Nanobody variants against a Murdochiella methyltransferase

The target is methylated-DNA--[protein]-cysteine S-methyltransferase from Murdochiella: MKTNQRDSISAYTIIERFYPSPLGLLRMTFDENALLGLSFDEPFPDALPTDNLISSGHSMEEHFSEKCSLSPKSSLYDMVRSQPEPPMFQETKRWLDLYFSGQQPDFIPSFRVTSTPFRHLVYDILLNIPYGQTKTYGDIAHELAKFLHRPTMSAQAVGNAVAHNPILLLIPCHRVVGAKGALTGYAGGLKRKARLLAWERRWKER

The starting binder is a nanobody, numbered sequentially along its chain: EVQLVESGGGVVQPGGSLRLSCVASRIDFLIPNMAWYRQTPGNQRDWLATINVLGDTNYADSVKGRFTVSRDNAKNTVYLQMNSLRPEDTALYYCRDQLRDYWGQGTLVTVSS

The two are predicted to dock like this:
Amino acid sequence: MKTNQRDSISAYTIIERFYPSPLGLLRMTFDENALLGLSFDEPFPDALPTDNLISSGHSMEEHFSEKCSLSPKSSLYDMVRSQPEPPMFQETKRWLDLYFSGQQPDFIPSFRVTSTPFRHLVYDILLNIPYGQTKTYGDIAHELAKFLHRPTMSAQAVGNAVAHNPILLLIPCHRVVGAKGALTGYAGGLKRKARLLAWERRWKER
Amino acid sequence: EVQLVESGGGVVQPGGSLRLSCVASRIDFLIPNMAWYRQTPGNQRDWLATINVLGDTNYADSVKGRFTVSRDNAKNTVYLQMNSLRPEDTALYYCRDQLRDYWGQGTLVTVSS
């Protein structure tokens, strides 16, 4: 076989794993060769300390770790921690470890998105939004209209595509905002979006 | 299915330059986000640069200022211009279609005096 052995082995086996992040439990779905999904598995915890992300400046890692760790009372958490990690999927875990340590990782895990051609174009633009920066839905719509040689493109259509992002964080839909920085939506919830943006700005400034 | 073929690798002196090409074939759609990676023996593939359909680029800090990625959509080709090459740039270089997870076979770059 002249290519990557992973491509020749698996076609239909989907594997699910969980990653306990400072912002809550992440669900990862894989086939043998690629990450297929990355999403938050639970509502954002209500019990975080009342700190203003902008005015706090204090260690977000400390607050994330304290508030976002799963309770030992949860049998799901125990099951997730005890399951052996498949060697083939360690790449995504390394990426998440680095991201939540305050770095933009300098590698990109193997992932695959199966979606419409329009959504692929939107995700293509998202992938190149730099760490700690944002674009608006309108900016993206304008860029796509120009690329496709159309007079206009609906920002609502862009928003719909962004909302269907199957791989949170790696395809950084949290970096897309409304006019004047409005946080209008995020599959992981607006509190998480705000914390991710504040986190990235804090580490970029350093 | 999409096929990616890298070319342009070879042996070059330190301080030299090379231009790598990645030609994509069997494409039903425009090449989306394309990336360059490199791999040394015993290590994982390191991301180097990306270029999207609009021509926006990003670079790893290790190559910023020395490497330039570009694309020619009419030829379904992405390029990596490598300048000021160093012995630590010796590696097998891959291109990748990031969203669809297709990889080329790699092209070897050796920087040696």
């Amino acid at each position: 076989m002249k290519t990557n052995q992973r491509d020749s082995i698996s076609a239909y086996t989907i594997i699910e794993r969980f990653y306990p992040s400072p912002l809550g439990l992440l669900r990862m779905t894989f086939d043998e060769n690629a990450l297929l999904g990355l999403s938050f598995d639970e509502p954002f915890p209500d019990a975080l300390p009342t700190d203003n992300l902008i005015s706090s400046g204090h260690s977000m890692e400390e607050h994330f770790s304290e508030k976002c760790s799963l309770s030992p009372k949860s049998s799901l958490y125990d099951m997730v921690r005890s399951q052996p990690e498949p060697p083939m999927f360690q790449e995504t875990k390394r990426w998440l470890d680095l991201y939540f340590s305050g770095q933009q990782p300098d590698f990109i895990p193997s992932f695959r998105v199966t979606s419409t051609p329009f959504r692929h174009l939107v995700y293509d633009i998202l992938l190149n939004i730099p760490y700690g920066q944002t674009k608006t839905y309108g900016d993206i719509a304008h860029e796509l209209a120009k690329f496709l040689h159309r007079p206009t493109m609906s920002a609502q259509a862009v928003g719909n595509a962004v909302a269907h992002n199957p791989i949170l964080l790696l395809i950084p839909c949290h970096r897309v905002v409304g006019a004047k920085g409005a946080l209008t939506g995020y599959a992981g919830g607006l509190k998480r979006k705000a914390r991710l943006l504040a986190w990235e700005r804090r580490w970029k400034e350093r | 299915e999409v096929q990616l073929v890298e070319s342009g690798g070879g042996v070059v002196q330190p301080g030299g330059s090379l231009r790598l090409s990645c030609v994509a074939s069997r494409i039903d759609f425009l090449i989306p986000n394309m990336a360059w990676y490199r791999q040394t023996p015993g290590n994982q593939r390191d991301w180097l640069a990306t270029i999207n359909v609009l021509g926006d680029t990003n670079y790893a800090d290790s190559v910023k200022g020395r490497f330039t990625v570009s694309r020619d959509n009419a030829k379904n080709t992405v390029y990596l211009q490598m300048n000021s090459l160093r012995p630590e740039d010796t590696a097998l270089y891959y291109c990748r279609d990031q969203l669809r997870d297709y990889w080329g076979q790699g092209t070897l770059v050796t920087v040696s005096s």

All structures and binding effects here are a model's predictions, plausible perhaps, but not measured.

1. Is N33P/N58K expected to increase affinity for the target? The binder's N33, in CDR1, hydrogen-bonds with target D124 and N128 and rests against L127, while N58, in CDR2, grazes target N128 and P130. No, a decrease is expected, so the starting design remains the running best. The variant has no reliable pose. Proline lacks a backbone NH and a polar side chain, which could cost those bonds, but the two changes are not separated here.

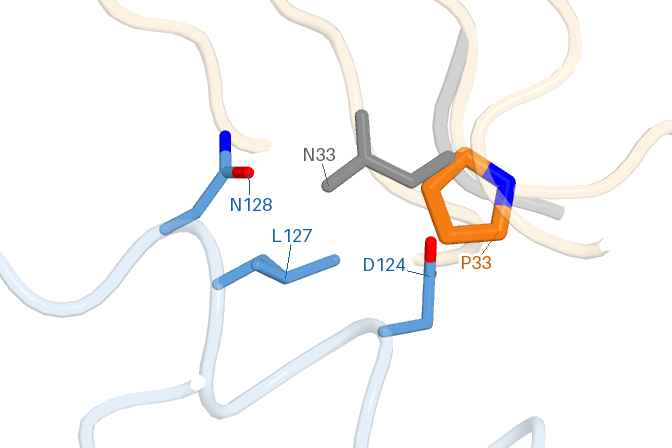
N33P overlaid on the earlier pose by target D124, L127 and N128, with the old side chain gray, the new one orange and target residues blue. These views use one predicted model apiece and draw its polar contacts as dashes; some don't hold up in repeat predictions, and the text doesn't count them.

2. Any binding penalty from D56E/L99V? In CDR2, D56 has a backbone hydrogen bond to target N128 and a salt bridge with K135. In CDR3, L99 nestles among target F111, V113, H120, Y123, D124 and L127. Yes, a penalty is predicted, and both changes are dropped. The binder cannot be placed confidently. Valine may be too short for this largely hydrophobic patch, or glutamate may reach too near target E143.

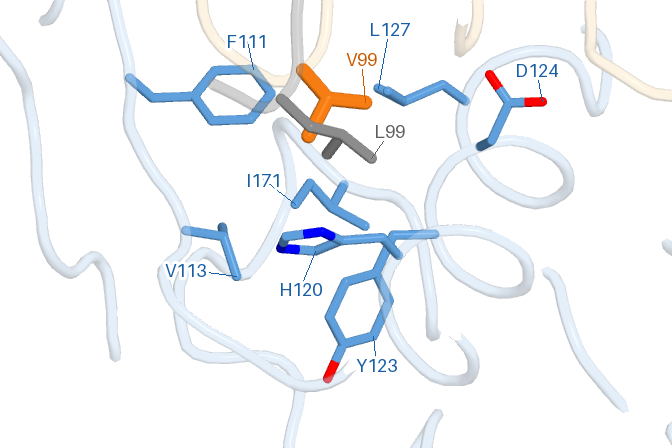
L99V among target F111, V113, H120, Y123, D124 and L127.

3. Does N33W/D101W enhance binding? It replaces N33, bonded to target D124 and N128, and CDR3's D101, which brushes target S110, F111 and R112. No, modelled binding is reduced, and the start is retained. No trustworthy pose emerges, though either tryptophan could be too bulky for its site.

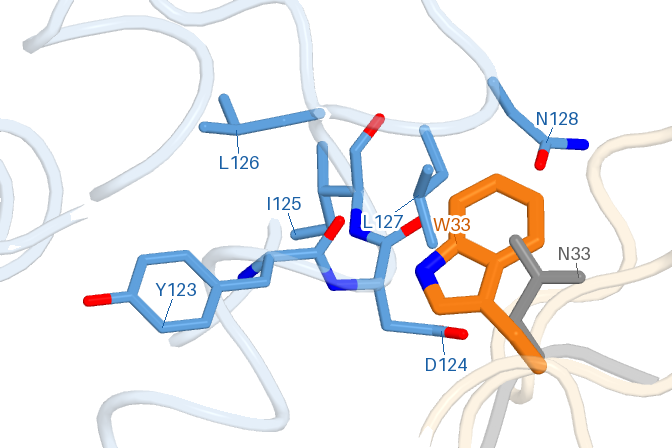
N33W overlaid on the earlier pose beside target residues Y123 to N128.

4. With T50S/N52S/Q98E, is binding tightened or loosened? In CDR2, T50 skims target I108 and N128, and N52 lies against target D124 and N128. CDR3's Q98 rests on target I108. Loosened, by the look of the prediction, so nothing carries forward. The new contacts are uncertain. The serines offer less packing surface and glutamate brings charge toward a hydrophobic residue, either of which might hurt.

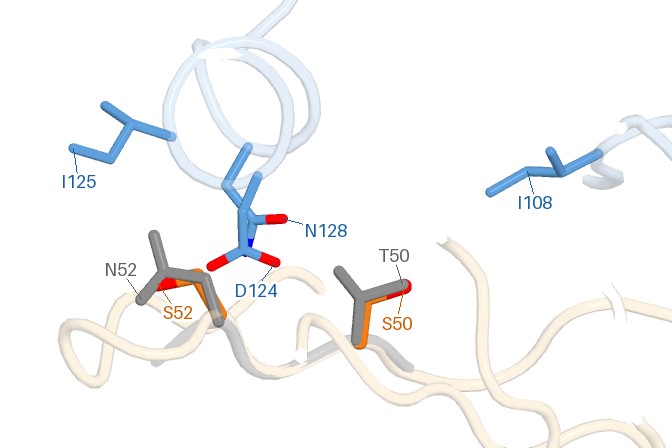
T50S/N52S overlaid on the earlier pose near target I108, D124 and N128.

5. Could N58K alone cost the binder some of its grip, given that N58 makes only glancing contact with target N128 and P130? No, the predicted grip tightens, and this becomes the running best. K58 hydrogen-bonds to the backbone of target L127 and lies against N128, although binder V53 loses its backbone bond to target D124. Lysine's reach probably helps, and N33P now looks like the liability in variant 1.

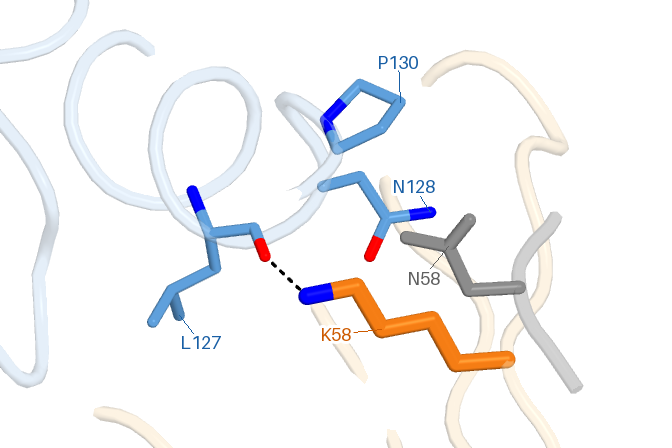
N58K beside target L127, N128 and P130.

6. True or false: would N52T/L54K/D101G outperform the running best in binding? Here N52 contacts target N128, CDR2's L54 lies against target I125, E143 and F147, and D101 forms a salt bridge with target R112. True, it is predicted to do so, and all three changes are kept. T52 still meets target N128, K54 pairs with target E143 despite the like charge of K135, and G101 gives up its salt bridge. Binder N33 gains a hydrogen bond to target D124, and binder R96 gains contact with target S110. The new charge pair may help, but no single change can be credited.

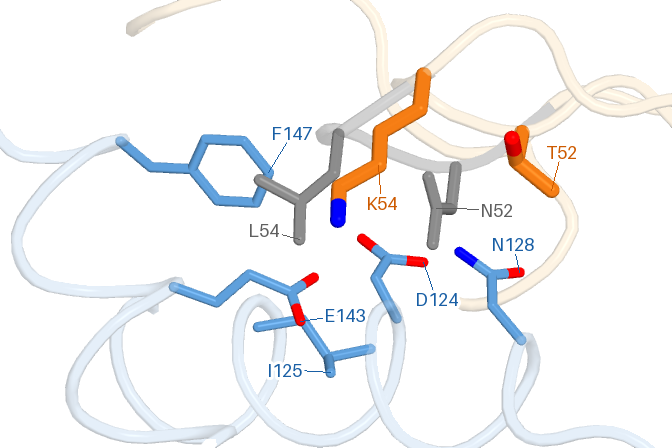
N52T/L54K with target D124, I125, N128, E143 and F147.

7. Is P32H/T50V/G101D expected to raise affinity? All three old residues make faint contact: CDR1's P32 with target D124, T50 with target I108, and G101 with target F111 and R112. No, a large decrease is expected, and the variant is discarded. With no dependable pose, contacts cannot explain it. Replacing proline or glycine may reshape a loop.

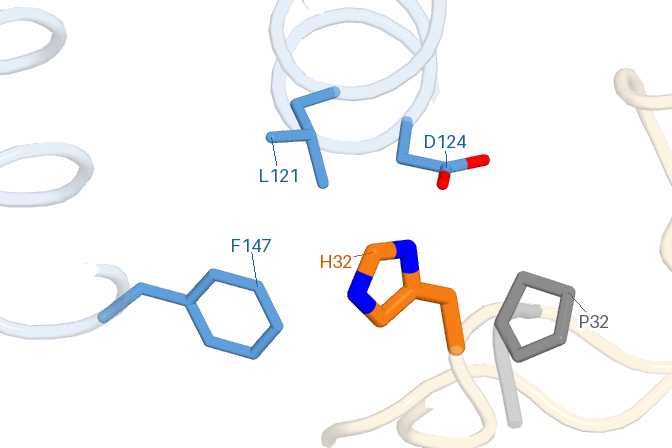
P32H near target L121, D124 and F147.

8. Any binding penalty from N33T/T52N, where N33 hydrogen-bonds with target D124 and N128, and T52 leans on that same N128? None; the model predicts a bonus, making this the running best. T33 bonds to both target residues and uses its own backbone to bond to D124, while the restored N52 keeps the N128 contact. Compact threonine may fit these polar partners better, though its effect is not isolated.

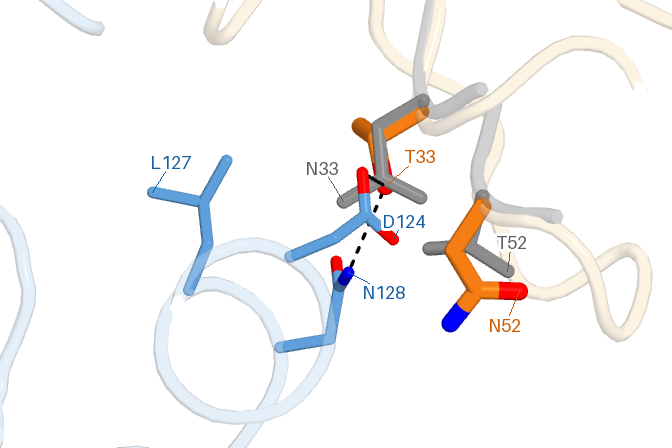
N33T/T52N beside target D124, L127 and N128.

9. Does K54L enhance binding? At this stage K54 sits near the like-charged target K135, without a steady salt bridge. No, computed binding is reduced, so lysine stays. L54 regains its packing against target I125, E143 and F147, and binder V53 meets target D124, so the contacts do not explain the loss. Lysine may simply suit the neighborhood of acidic E143 better.

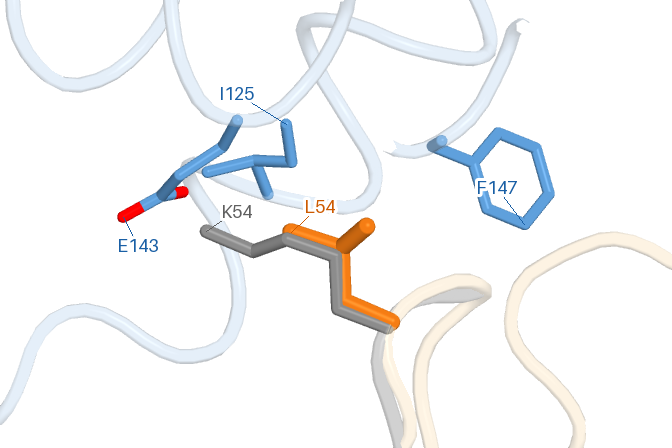
K54L near target I125, E143 and F147, with the old binder overlaid on the new pose.

10. With D56R, is binding tightened or loosened, now that D56 has no lasting contact with the target? Seemingly neither, in the prediction, and D56 stays. R56 only brushes target P130, which suggests that this position is now too peripheral for a charge reversal to matter.

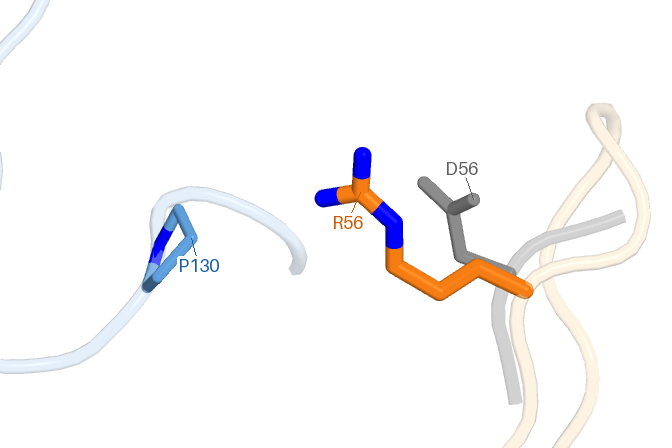
D56R beside target P130.

11. Could Y59V/R100S cost the binder some grip? CDR2's Y59 grazes target D106, and CDR3's R100 lies against target H120. Yes, the modelled grip loosens, and neither change is kept. V59 has no steady target contact, S100 only skims target R112, V113 and H120, and binder T33 loses its bond to target N128. Serine may be too short to cover H120, although Y59V could also contribute.

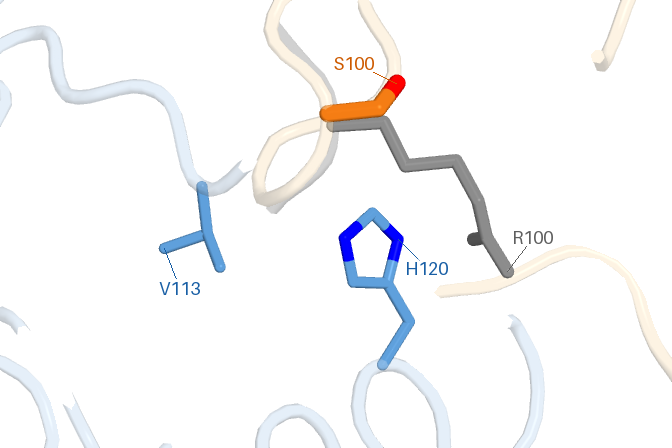
R100S near target V113 and H120.

12. True or false: would T50L/Y59H outperform the running best, in which T50 and Y59 lightly touch target I108 and D106, respectively? False, it is predicted to underperform and is set aside. L50 remains marginal and H59 makes no steady target contact. Binder V53, D56 and K58 gain contacts, but T33 loses its bond to target N128 and L99 its packing on target V113. The lost contacts may matter more than those gained.

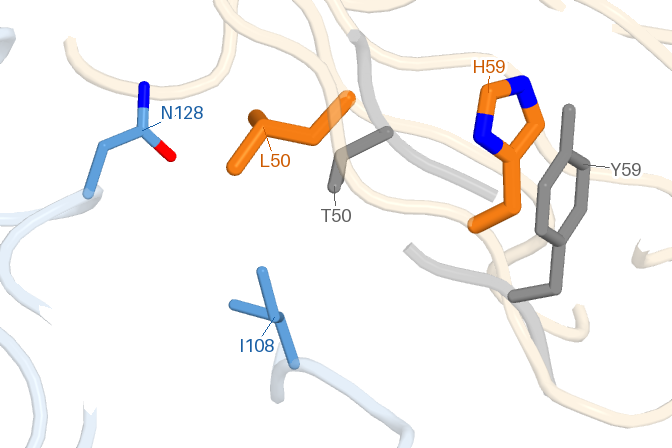
T50L/Y59H with target I108 and N128.

13. Is R96W expected to increase affinity? In CDR3, R96 rests on target S110 and hydrogen-bonds to the backbone of F111. No, a large decrease is expected, so arginine stays. W96 contacts target A34 and S110, and binder Q98 reaches target F111, but the backbone bond is gone, as is T33's bond to target N128. A rigid ring probably cannot replace arginine's long, flexible hydrogen-bond donor.

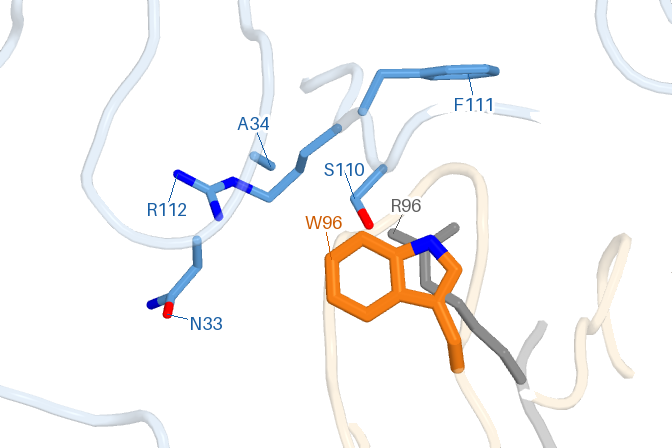
R96W among target A34, S110, F111 and R112.

14. Any binding penalty from L99I? L99 sits against target V113, H120, Y123 and D124, and shares a backbone-to-backbone hydrogen bond with V113. None; a bonus is predicted, and this becomes the running best. I99 keeps that bond and trades packing on V113 for target F111 and L127, while framework W47 loses contact with target I108. Isoleucine's shape seems to fit the patch better while preserving leucine's bulk, which valine lacks.

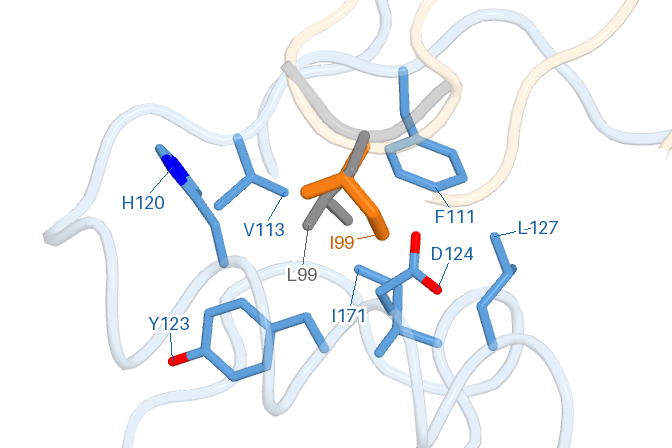
L99I among target F111, V113, H120, Y123, D124 and L127.

15. Does I99L/G101F enhance binding? I99 fills the patch around target F111, Y123 and L127, and G101 just grazes F111. No, predicted binding falls sharply, and the running best stands. No reliable pose is found. Returning to leucine undoes the preceding gain, and phenylalanine may also crowd the loop, but their shares are unknown.

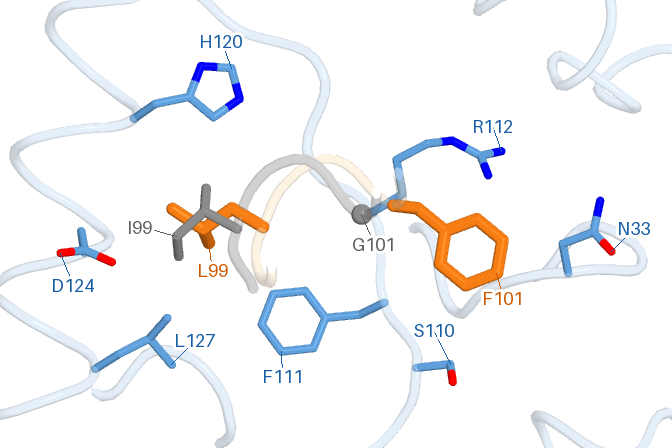
I99L/G101F near target S110, F111, R112, H120 and L127.

16. With T33Q, is binding tightened or loosened, given T33's hydrogen bonds to target D124 and N128? Greatly loosened, by the look of the model, so threonine stays. Q33 makes only faint contact with target D124, L127 and N128. Binder P32, W47 and K58 gain contacts, but CDR1's F29 leaves target L121 and L148. Glutamine is probably too long to make the bonds that threonine and asparagine manage.

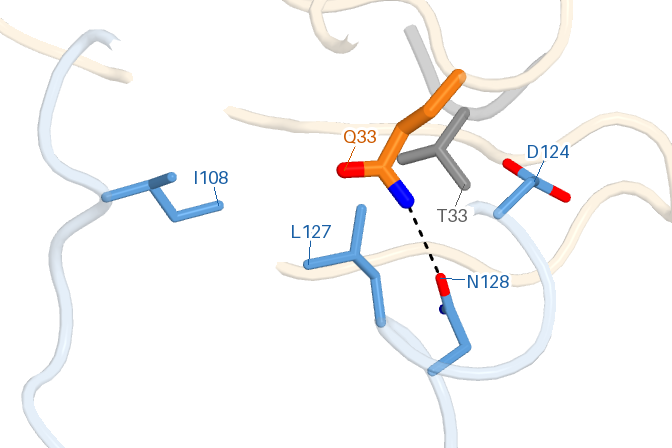
T33Q with target I108, D124, L127 and N128.

17. Could V53T cost the binder some grip where CDR2's V53 rests against target F147? No, the computed grip stays about as before, and valine is retained. T53 only brushes target D124 and F147, suggesting that this packing contributes little.

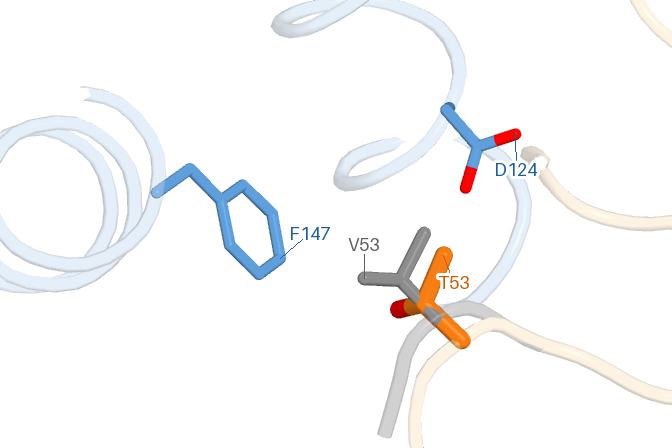
V53T beside target D124 and F147.

The best design overall is variant 14, which carries N33T/L54K/N58K/L99I/D101G. It is predicted to bind far better than the start, with moderate confidence in its interface.

Its sequence is: EVQLVESGGGVVQPGGSLRLSCVASRIDFLIPTMAWYRQTPGNQRDWLATINVKGDTKYADSVKGRFTVSRDNAKNTVYLQMNSLRPEDTALYYCRDQIRGYWGQGTLVTVSS

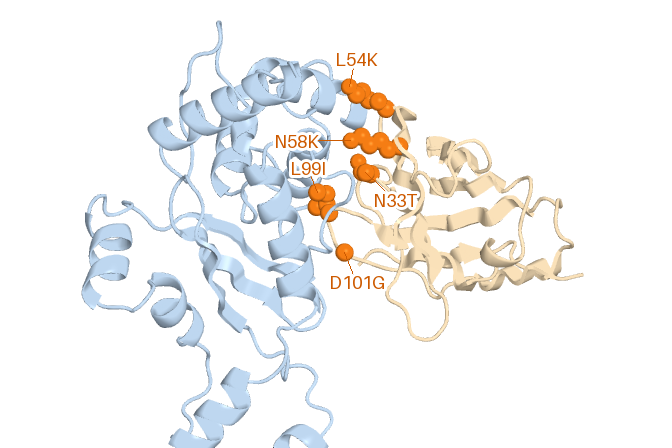
The final complex, with the target pale blue, the binder pale orange and side chains that differ from the start as orange spheres.

What does this target want from a binder? The predictions favor three anchors. Position 33 calls for a short polar side chain, such as threonine, bonding to target D124 and N128. Position 96 calls for arginine to reach the backbone of target F111. Position 99 does best with isoleucine against target F111, H120, Y123, D124 and L127. Around these, binder D28 and F29 cover target P117, F29 also meets target L121 and L148, N52 rests on target N128, and R100 bonds to target H120.

The predictions also favor lysine at binder positions 54 and 58, although the final contacts explain neither preference, and they tolerate V53T and D56R. They argue against proline or long side chains at 33, tryptophan at 96 and leucine at 54. On the less direct evidence of combined changes, they also favor keeping P32, T50 and Y59, and avoiding smaller residues at 99 and 100 or aromatic bulk at 101.